# Changes to an antibody Fv directed at a bacterial DUF5615 domain-containing protein

Target sequence: MKIIIDECLPKRITQFFPDDEVWTVPQIGLSGSTDKILLEELDIRNVEVFITIDGNIEYQQQFKNRVFGTIVIRAVSNHFSDLSHSKNALVEAVKNVSSGNVIRVSL

Starting Fv, numbered sequentially along each chain: VH: QVQLVQSGAEVKKPGASVKVSCKASGYDDTTYILNWVRQAPGQGLEWMGNIATVNGRTNYNEKFKNRVTMTRDTSTSTVYMELSSLRSEDTAVYYCARIEALVLEYWGQGTLVTVSS VL: DIVMTQSPDSLAVSLGERATINCKSSQSLLSSRYNRNMLTWYQQKPGQPPKLLIYWASFRDSGVPDRFSGSGSGTDFTLTISSLQAEDVAVYYCQNHLTPPYTFGGGTKVEIK

Predicted complex (target, then binder):
């Protein structure tokens, strides 16, 4: 599965998906892109899942018409050690999300 | 774990150039954004610019744009910051710092550059 | 450029008492994408690089003691040390992380009274 991890998340999250093709936004050269440019590039590259944090409503509304499914994380902390406690919930959300849809994971 | 190791202290004369290196090691690879921050003796922190190692794209603080050059060597996981036309007010400790999750989380030990006549 | 203004420049506080450091930005630091205030707090002790304390205005970095807390939004931010310890003697910096240049505040030196 082709998974992209947003730049707001720790890179070590990629370790949750050892059997998938996983990259971060910085790894694909898209750091600092506008919402429009980033999400259009994910469509063009046939990304299957995008993982990010809960952002404002205007940002989240842009996920609806995409070729990829989106996972939105709501967490007390963005530190990897705290996120790792909810690895299974995140992995399950990735398996279940469909194109143009959003699954929210509270960590 | 990520470590950033910088080159040693340097003494320069006004008008010279200095090139400071920052070598990354540990868990991470060659794809990060490295920032340079300097601190004059007894003064605050000053952001100089950054470089994305994936493609070499730079973003310089306008104050330094005509005198600073940041480059990378991906084969050695090393970034360089060169500051030209040195003045006495460029005497400072120069830090490299790596962004993780949109914050500066990993800092090098600092490189003292002294500019004296 | 976003100007970061810290106050006070220095602060003397008795052990166990509360220290309060203010940081004001010339523009809002609220990210429209992430709905987070892109404001970072650092601690720096003599001869050492800065150490991350608080990111996104209020999120404590791993290993940072609970006595450190960040608050505020938009343009007005506060770092609070609820019960000052001897090891908290340092200079504290806020930083804009919304847009380059990623400017720092002038620093606040905290000392034991």
């Amino acid at each position: 599965m082709k998974i992209i991890i947003d730049e707001c998340l720790p890179k070590r999250i990629t370790q949750f998906f050892p059997d998938d093709e996983v990259w971060t936004v910085p790894q694909i050269g898209l750091s600092g892109s506008t919402d429009k440019i980033l999400l259009e590039e994910l469509d063009i590259r046939n990304v299957e899942v995008f993982i990010t944090i809960d952002g404002n409503i205007e940002y989240q509304q842009q996920f609806k018409n995409r070729v990829f499914g989106t996972i939105v994380i709501r967490a007390v902390s963005n530190h990897f050690s705290d996120l790792s406690h909810s690895k299974n919930a995140l992995v399950e959300a990735v398996k279940n999300v469909s194109s143009g849809n959003v699954i929210r994971v509270s960590l | 774990q990520v470590q950033l190791v910088q080159s040693g202290a340097e003494v320069k004369k006004p008008g010279a150039s200095v090139k400071v290196s920052c070598k990354a090691s540990g868990y991470d690879d060659t794809t990060y954004i490295l920032n340079w921050v300097r601190q004059a003796p007894g003064q605050g922190l000053e952001w100089m610019g950054n470089i994305a190692t994936v493609n070499g794209r730079t973003n310089y603080n306008e104050k330094f744009k005509n005198r600073v050059t940041m480059t990378r060597d991906t084969s050695t996981s090393t970034v360089y910051m060169e500051l030209s036309s040195l003045r006495s007010e460029d005497t400072a400790v120069y830090y490299c710092a790596r962004i993780e999750a949109l914050v500066l989380e990993y800092w090098g030990q600092g490189t003292l550059v002294t500019v004296s006549s | 450029d976003i100007v970061m203004t810290q106050s006070p420049d220095s602060l003397a506080v008795s052990l166990g008492e509360r220290a309060t450091i203010n940081c004001k930005s010339s523009q809002s630091l609220l990210s429209s994408r992430y709905n987070r205030n892109m404001l970072t707090w650092y601690q720096q002790k003599p001869g050492q690089p800065p150490k991350l304390l608080i990111y996104w205005a209020s999120f404590r970095d791993s290993g940072v003691p609970d006595r450190f807390s960040g608050s505020g939004s938009g343009t007005d931010f506060t770092l609070t040390i609820s019960s000052l310890q001897a090891e908290d003697v340092a200079v504290y910096y806020c930083q804009n992380h919304l847009t380059p240049p990623y400017t720092f505040g002038g620093g606040t030196k905290v000392e034991i009274k």

The structures and binding changes described here are computational predictions, not experimental observations.

## Heavy-chain CDR-H3 and light-chain CDR-L1

Round 1 introduces heavy-chain E100M/A101F/L102M into CDR-H3. The original residues cover target E7 to K11, with E100 hydrogen-bonding to the K11 backbone. There is reason to expect that these changes make binding much weaker. The variant cannot be placed reliably on the target; a lost hydrogen bond or crowding could be responsible. The starting design remains the parent sequence, which only an improved variant replaces.

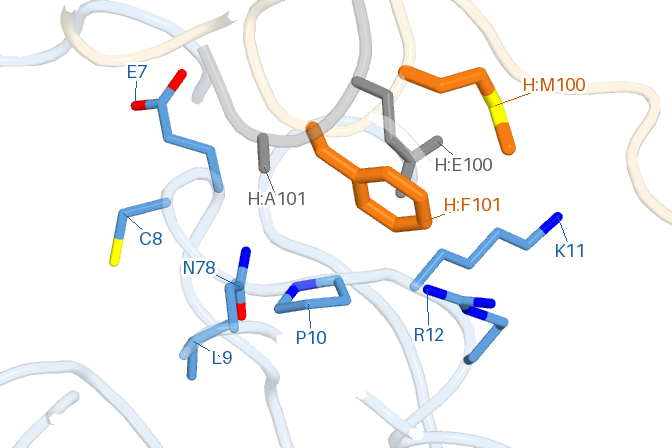
Heavy-chain E100M/A101F near target E7 to R12, with old side chains gray, new ones orange and target residues blue. The close-ups each come from a single predicted structure, whose polar contacts are dashed; the text counts only contacts that most of the models share.

Round 2 combines heavy-chain E100Y/A101L, facing target L9 to K11, with light-chain S32Y/W56N. Light-chain S32 bonds through its backbone to target N56, while W56 lies against target I53 and N78. The variant shows a large predicted affinity loss. Its binding geometry is uncertain, but removing the glutamate or the broad tryptophan ring is a plausible cause.

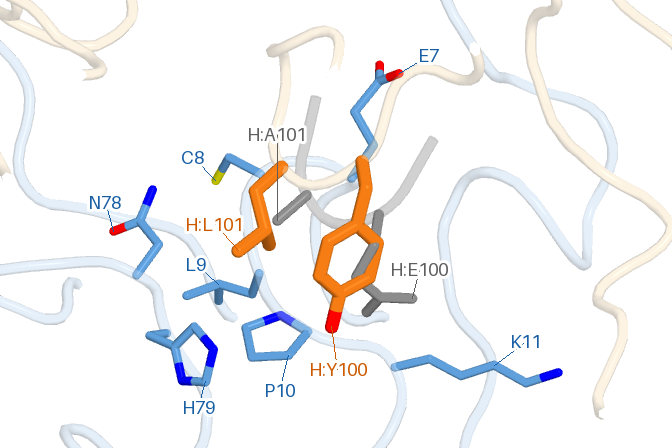
Heavy-chain E100Y/A101L beside target E7 to K11.

Round 3 pairs heavy-chain A101I with light-chain S32H, replacing residues that contact target L9 and N56, respectively. The prediction classifies this mutant as affinity-enhancing, and it becomes the parent sequence. Heavy-chain I101 spans target C8, L9 and P10, light-chain H32 hydrogen-bonds to target E58, and light-chain W56 gains contact with target C8. Isoleucine probably fills this nonpolar patch better than alanine, although the two changes cannot be credited separately.

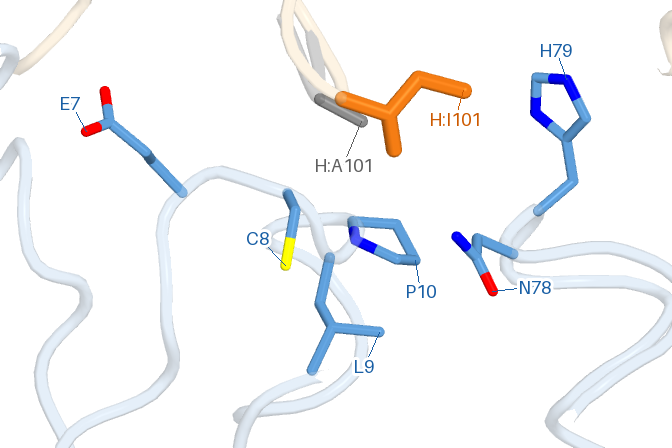
Heavy-chain A101I with target C8, L9 and P10.

## Polar contacts and their nonpolar neighbors

Round 4 makes heavy-chain D28A and light-chain R33K/Y55F. D28 has no stable contact, whereas R33 forms salt bridges with target E7 and D35 and bonds to the S33 and T34 backbone. Framework Y55 hydrogen-bonds to target S77 and N78. Adding these changes is expected to weaken binding. Lysine keeps the D35 bridge but loses E7, S33 and T34, and phenylalanine disengages, suggesting that arginine's branched head and tyrosine's hydroxyl supply bonds their close relatives cannot.

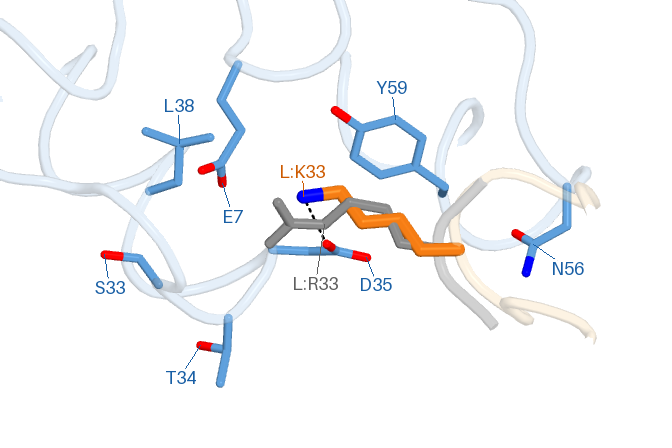
Light-chain R33K among target E7, S33, T34 and D35.

Round 5 tests heavy-chain E100I with light-chain D61L. The glutamate engages target P10 and K11, and the aspartate, in CDR-L2, hydrogen-bonds to target H79. There is reason to expect far weaker binding. No dependable complex emerges, perhaps because both hydrogen-bonding acids give way to hydrocarbon.

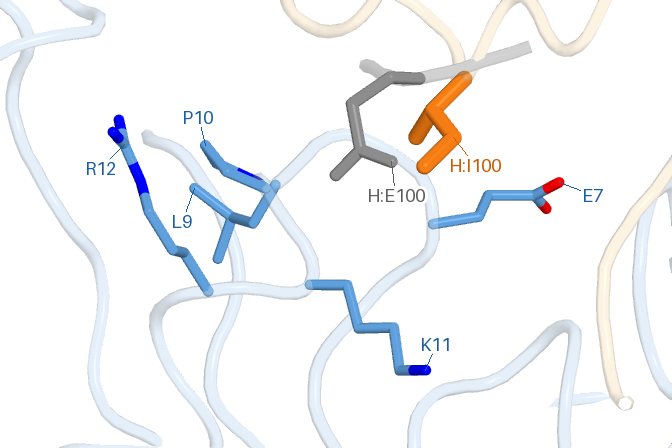
Heavy-chain E100I near target P10 and K11.

Round 6 joins heavy-chain Y27R/T31V/N55I to light-chain R33P. The heavy-chain residues meet target R12, Q27 and, faintly, G29, while R33 bridges target E7 and D35. The predicted affinity loss is large. Heavy-chain V31 touches target P26 and Q27 and I55 stays peripheral, but R27 disengages, possibly repelled by target R12. Proline retains contact with target D35, N56 and Y59, yet cannot form salt bridges.

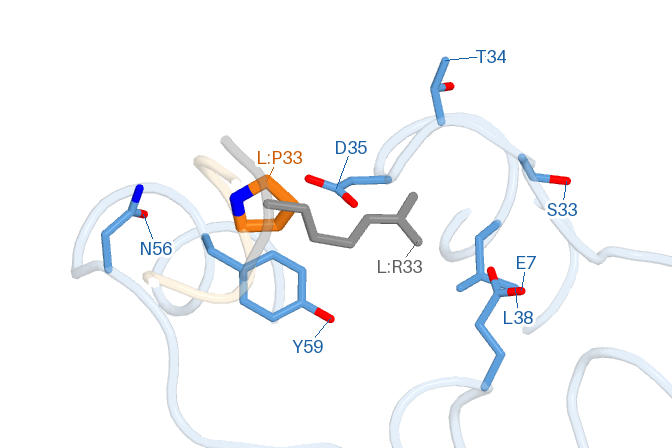
Light-chain R33P with target E7, D35, N56 and Y59.

Round 7 brings heavy-chain Y27W, beside target R12, together with light-chain Y34I/N35L. Y34 hydrogen-bonds to target D6 and rests against C8 and I53; N35 only grazes target N56. The mutant is computed to be strongly affinity-reducing. Its placement is unresolved, so blaming the loss of Y34's ring and hydroxyl remains an inference.

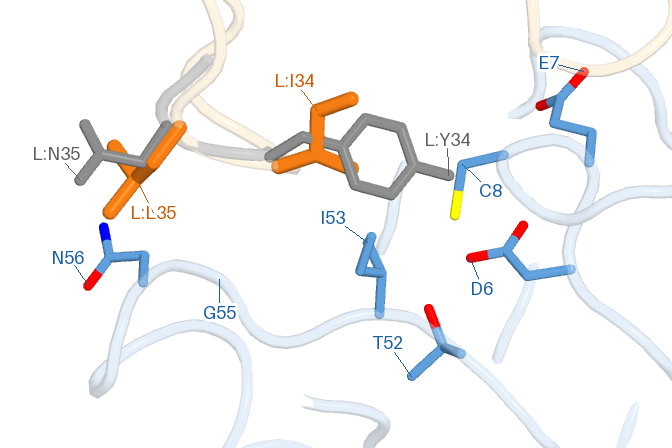
Light-chain Y34I/N35L near target D6, C8, I53 and N56.

Round 8 makes heavy-chain I101V/L102F, over target E7 to P10, and light-chain F59A, against target V76. These changes should loosen binding, according to the prediction. Phenylalanine keeps leucine's partners, but valine no longer reaches target L9 and alanine leaves V76 behind. Reduced nonpolar burial is a likely explanation.

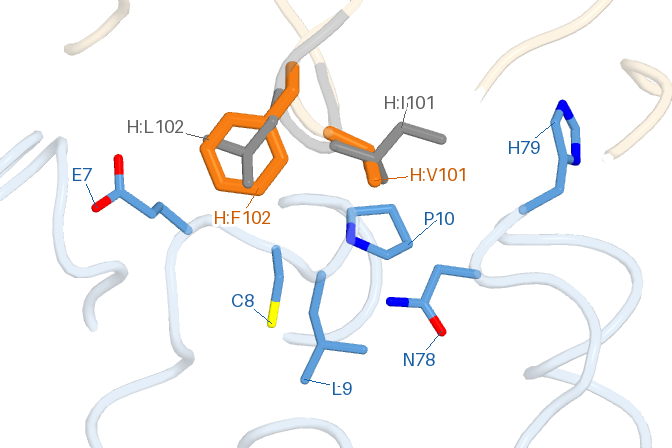
Heavy-chain I101V/L102F along target E7 to P10.

## Light-chain CDR-L2 and the interface margins

Round 9 introduces light-chain R36N/F59L/R60I. R36 forms a salt bridge and a hydrogen bond with target D54, F59 covers target V76, and R60 brushes target H79. Weaker binding is to be expected from this combination. Although I60 gains a backbone bond to target H79, N36 and L59 make only glancing contacts, apparently lacking the reach of the residues they replace.

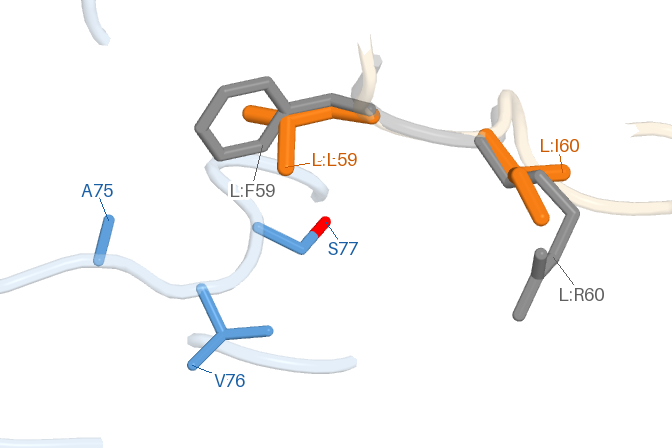
Light-chain F59L/R60I beside target A75, V76 and S77.

Round 10 combines heavy-chain A52E/I99E with light-chain M38F/T99N, all at loop positions without persistent target contact. The variant yields a predicted affinity gain and becomes the parent sequence. Heavy-chain E52 just reaches target S31, and light-chain N35 gains target G55, while light-chain R36 loses its salt bridge. These contacts do not explain the gain; an effect on loop shape is possible.

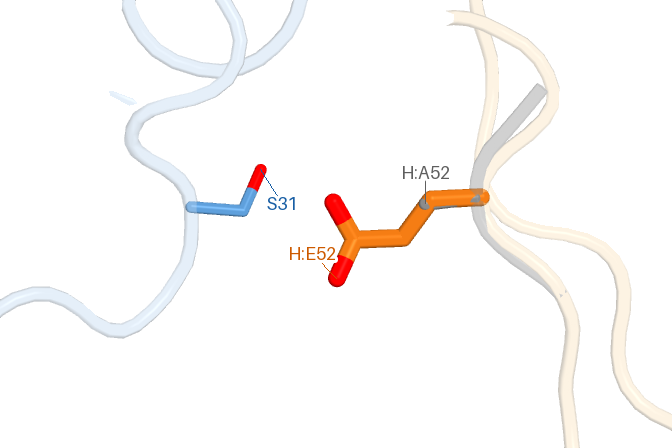
Heavy-chain A52E near target S31.

Round 11 tests light-chain R36L/F59V. Here R36 bonds to the backbone of target D54, and F59 lies across target V76 and S77. The prediction classes the mutant as affinity-reducing. Leucine merely skims target I53 and valine keeps only S77, so the lost hydrogen bond and smaller nonpolar surface may both contribute.

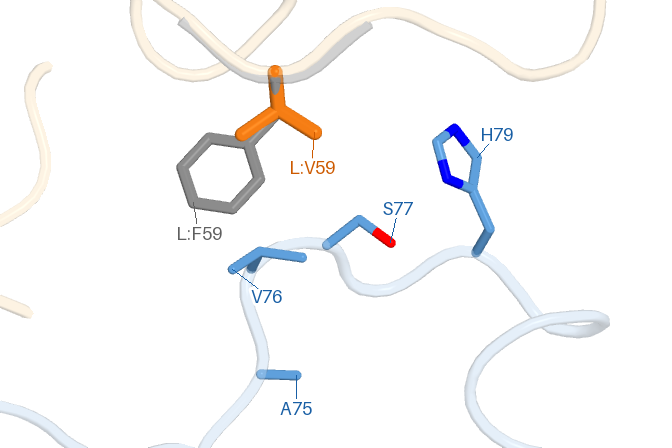
Light-chain F59V with target V76 and S77.

## Light-chain R33 and the aromatic contacts

Round 12 makes heavy-chain Y32N, at a position lacking steady contact, and light-chain R33P/Y55F. R33 bridges target E7 and D35, and Y55 bonds to the target N78 backbone. Adding these changes should weaken modelled binding. Heavy-chain N32 only grazes target K11 and P26, while the salt bridges and N78 bond vanish. Those losses probably matter, though heavy-chain Y27 and T31 also lose contacts.

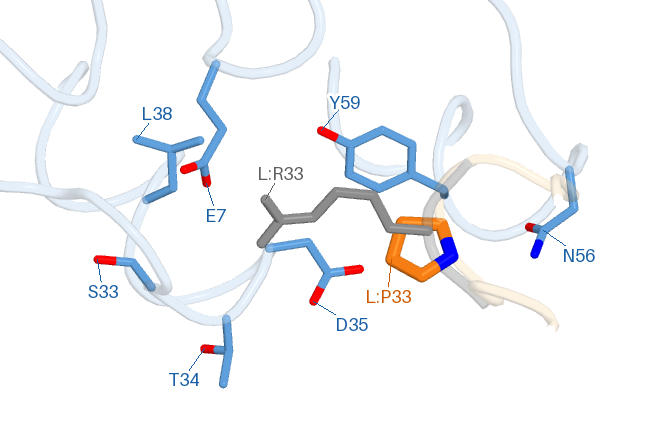
Light-chain R33P among target E7, D35, N56 and Y59.

Round 13 joins heavy-chain L102M to light-chain R33N/W56E. L102 touches target E7 and C8, R33 holds its salt bridges, and W56 covers target C8, I53 and N78. There is reason to expect that binding becomes much weaker. No trustworthy arrangement is found, but removing a cation from an acidic site and placing an acid on a largely nonpolar patch both seem unfavorable.

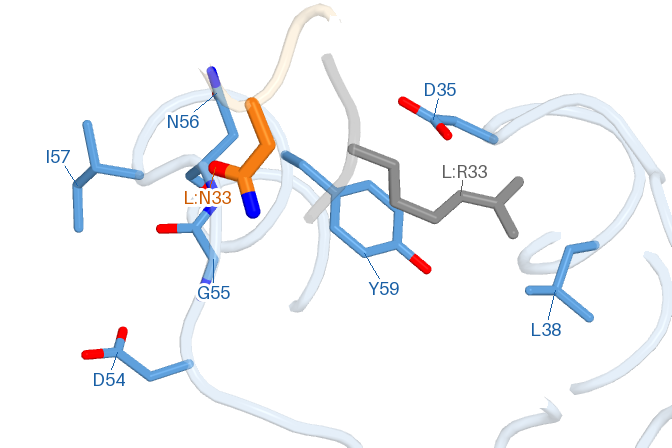
Light-chain R33N, laid onto the earlier design's pose, near target D35, N56 and Y59.

Round 14 combines heavy-chain D29N/E100W with light-chain Y34F/W56G. D29 forms a salt bridge with target K11, E100 bonds to that residue's backbone, Y34 bonds to target D6, and both light-chain rings cover target C8 and I53. The variant carries a large predicted affinity loss. Its pose is unreliable, plausibly because several polar interactions and the tryptophan surface disappear together.

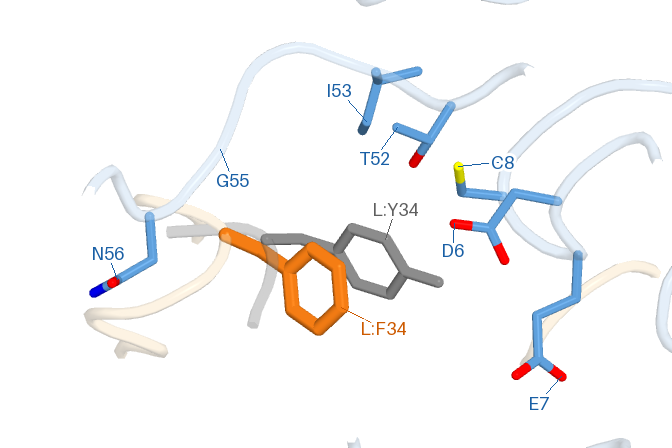
Light-chain Y34F, laid onto the earlier design's pose, beside target D6, C8 and I53.

## The heavy-chain surface facing target K11 and S31

Round 15 introduces heavy-chain Y27K/E52Y/V54N. Y27 rests on target R12; in CDR-H2, E52 brushes target S31 and V54 skims target P26, Q27 and G29. The mutant is predicted to be affinity-reducing. Y52 settles against target S31 and N54 bonds to the target P26 backbone, but K27 disengages, which may outweigh both additions.

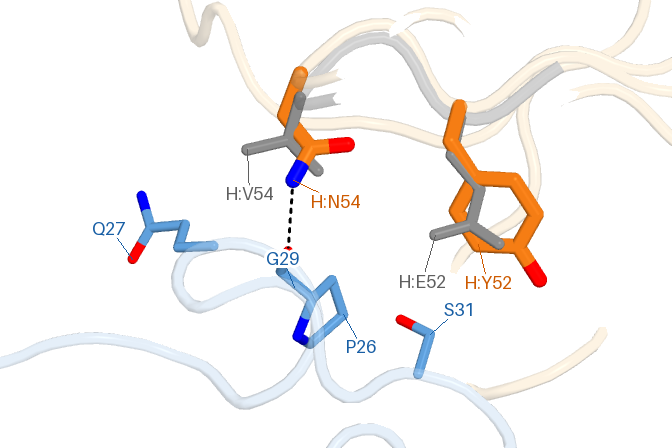
Heavy-chain E52Y/V54N with target P26, Q27, G29 and S31.

Round 16 makes heavy-chain R98Y and light-chain S31N/D61G. R98 sits near the similarly charged target K11, light-chain S31 has no lasting contact, and D61 lightly meets target H79. Adding these changes is expected to tighten binding, and they enter the parent sequence. Y98 only grazes target K11, N31 and G61 gain no partners, and light-chain R36 loses its bond to target D54. Relief of charge repulsion is the likeliest reason, although R98Y is not tested alone.

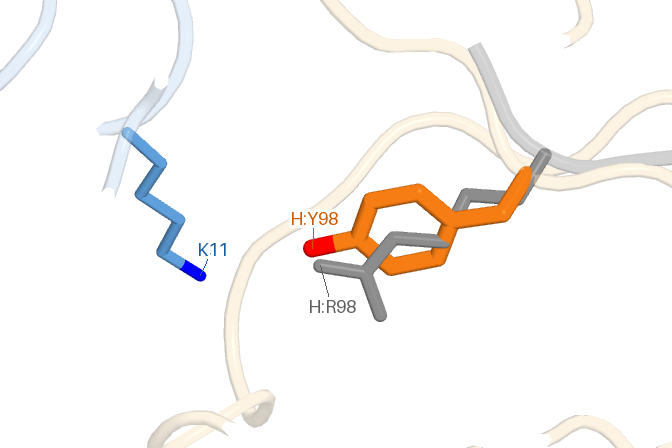
Heavy-chain R98Y beside target K11.

Round 17 tests heavy-chain Y27R/R57L. Y27 now lies against target K11, R12 and Q15, hydrogen-bonding to T14 and the K11 backbone, while R57 bonds to the target S31 backbone. There is reason to expect weaker binding. Neither replacement holds a steady contact: arginine probably suits this basic helix poorly, and leucine's side chain cannot donate a hydrogen bond.

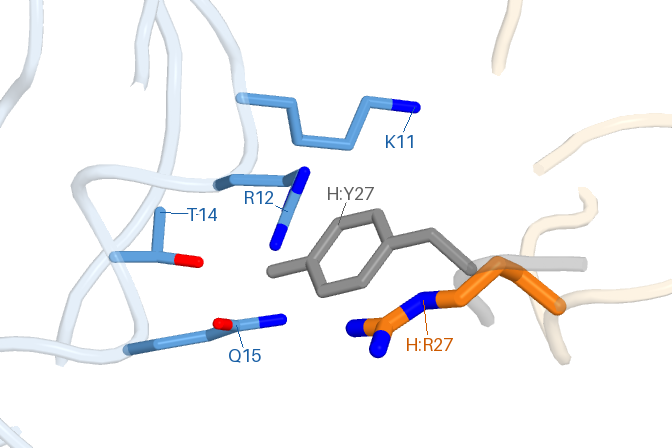
Heavy-chain Y27R near target K11, R12, T14 and Q15.

Round 18 pairs heavy-chain Y27R/I33W with light-chain R60K. Y27 engages the same helix, I33 brushes target S31, and R60 bonds through its backbone to target H79. The variant gives a predicted affinity loss. W33 contacts target S31 more fully, but R27 puts positive charge against target R12, and light-chain positions 60 and 62 lose their bonds to target H79. Repulsion and lost bonds may both contribute.

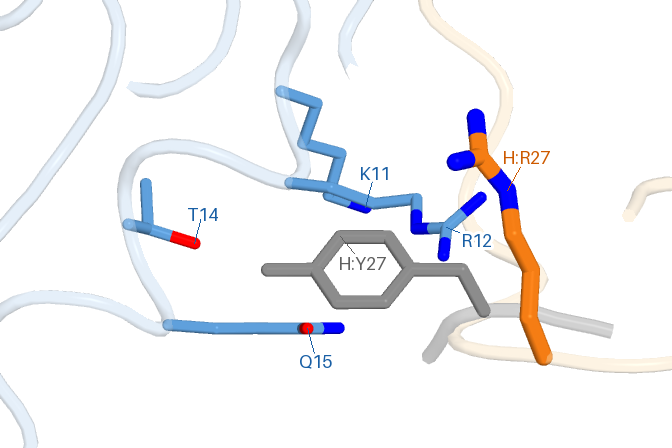
Heavy-chain Y27R with target R12 and neighboring K11, T14 and Q15.

## The complete interface

The best design comes from round 16 and carries heavy-chain A52E/R98Y/I99E/A101I and light-chain S31N/S32H/M38F/D61G/T99N. It is predicted to bind far better than the starting Fv, with a confidently modelled interface.

Final sequence: VH: QVQLVQSGAEVKKPGASVKVSCKASGYDDTTYILNWVRQAPGQGLEWMGNIETVNGRTNYNEKFKNRVTMTRDTSTSTVYMELSSLRSEDTAVYYCAYEEILVLEYWGQGTLVTVSS VL: DIVMTQSPDSLAVSLGERATINCKSSQSLLNHRYNRNFLTWYQQKPGQPPKLLIYWASFRGSGVPDRFSGSGSGTDFTLTISSLQAEDVAVYYCQNHLNPPYTFGGGTKVEIK

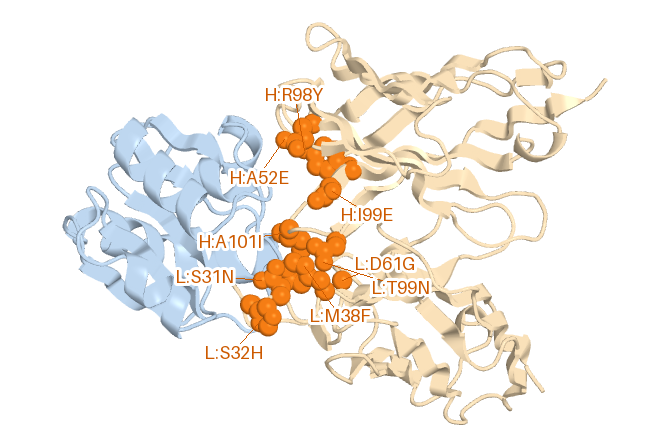
The final complex, with the target pale blue, the binder pale orange and side chains that differ from the start as orange spheres.

Because every round combines changes, preferences at individual positions are inferred. Along target E7 to K11, the predictions favor a hydrogen-bonding glutamate at heavy-chain 100, followed by the nonpolar I101 and L102. Near target K11 and R12, they favor tyrosine at heavy-chain 27 and an uncharged residue at heavy-chain 98.

On the light chain, they favor R33 for target E7 and D35, the rings of Y34 and W56 over target C8 and I53, Y55 with its hydroxyl for target N78, and F59 against target V76. They argue against positive charge beside the target's basic helix, hydrophobic replacements for heavy-chain E100, exchanging light-chain R33 or R36, and stripping rings or hydroxyls from the contacting aromatics.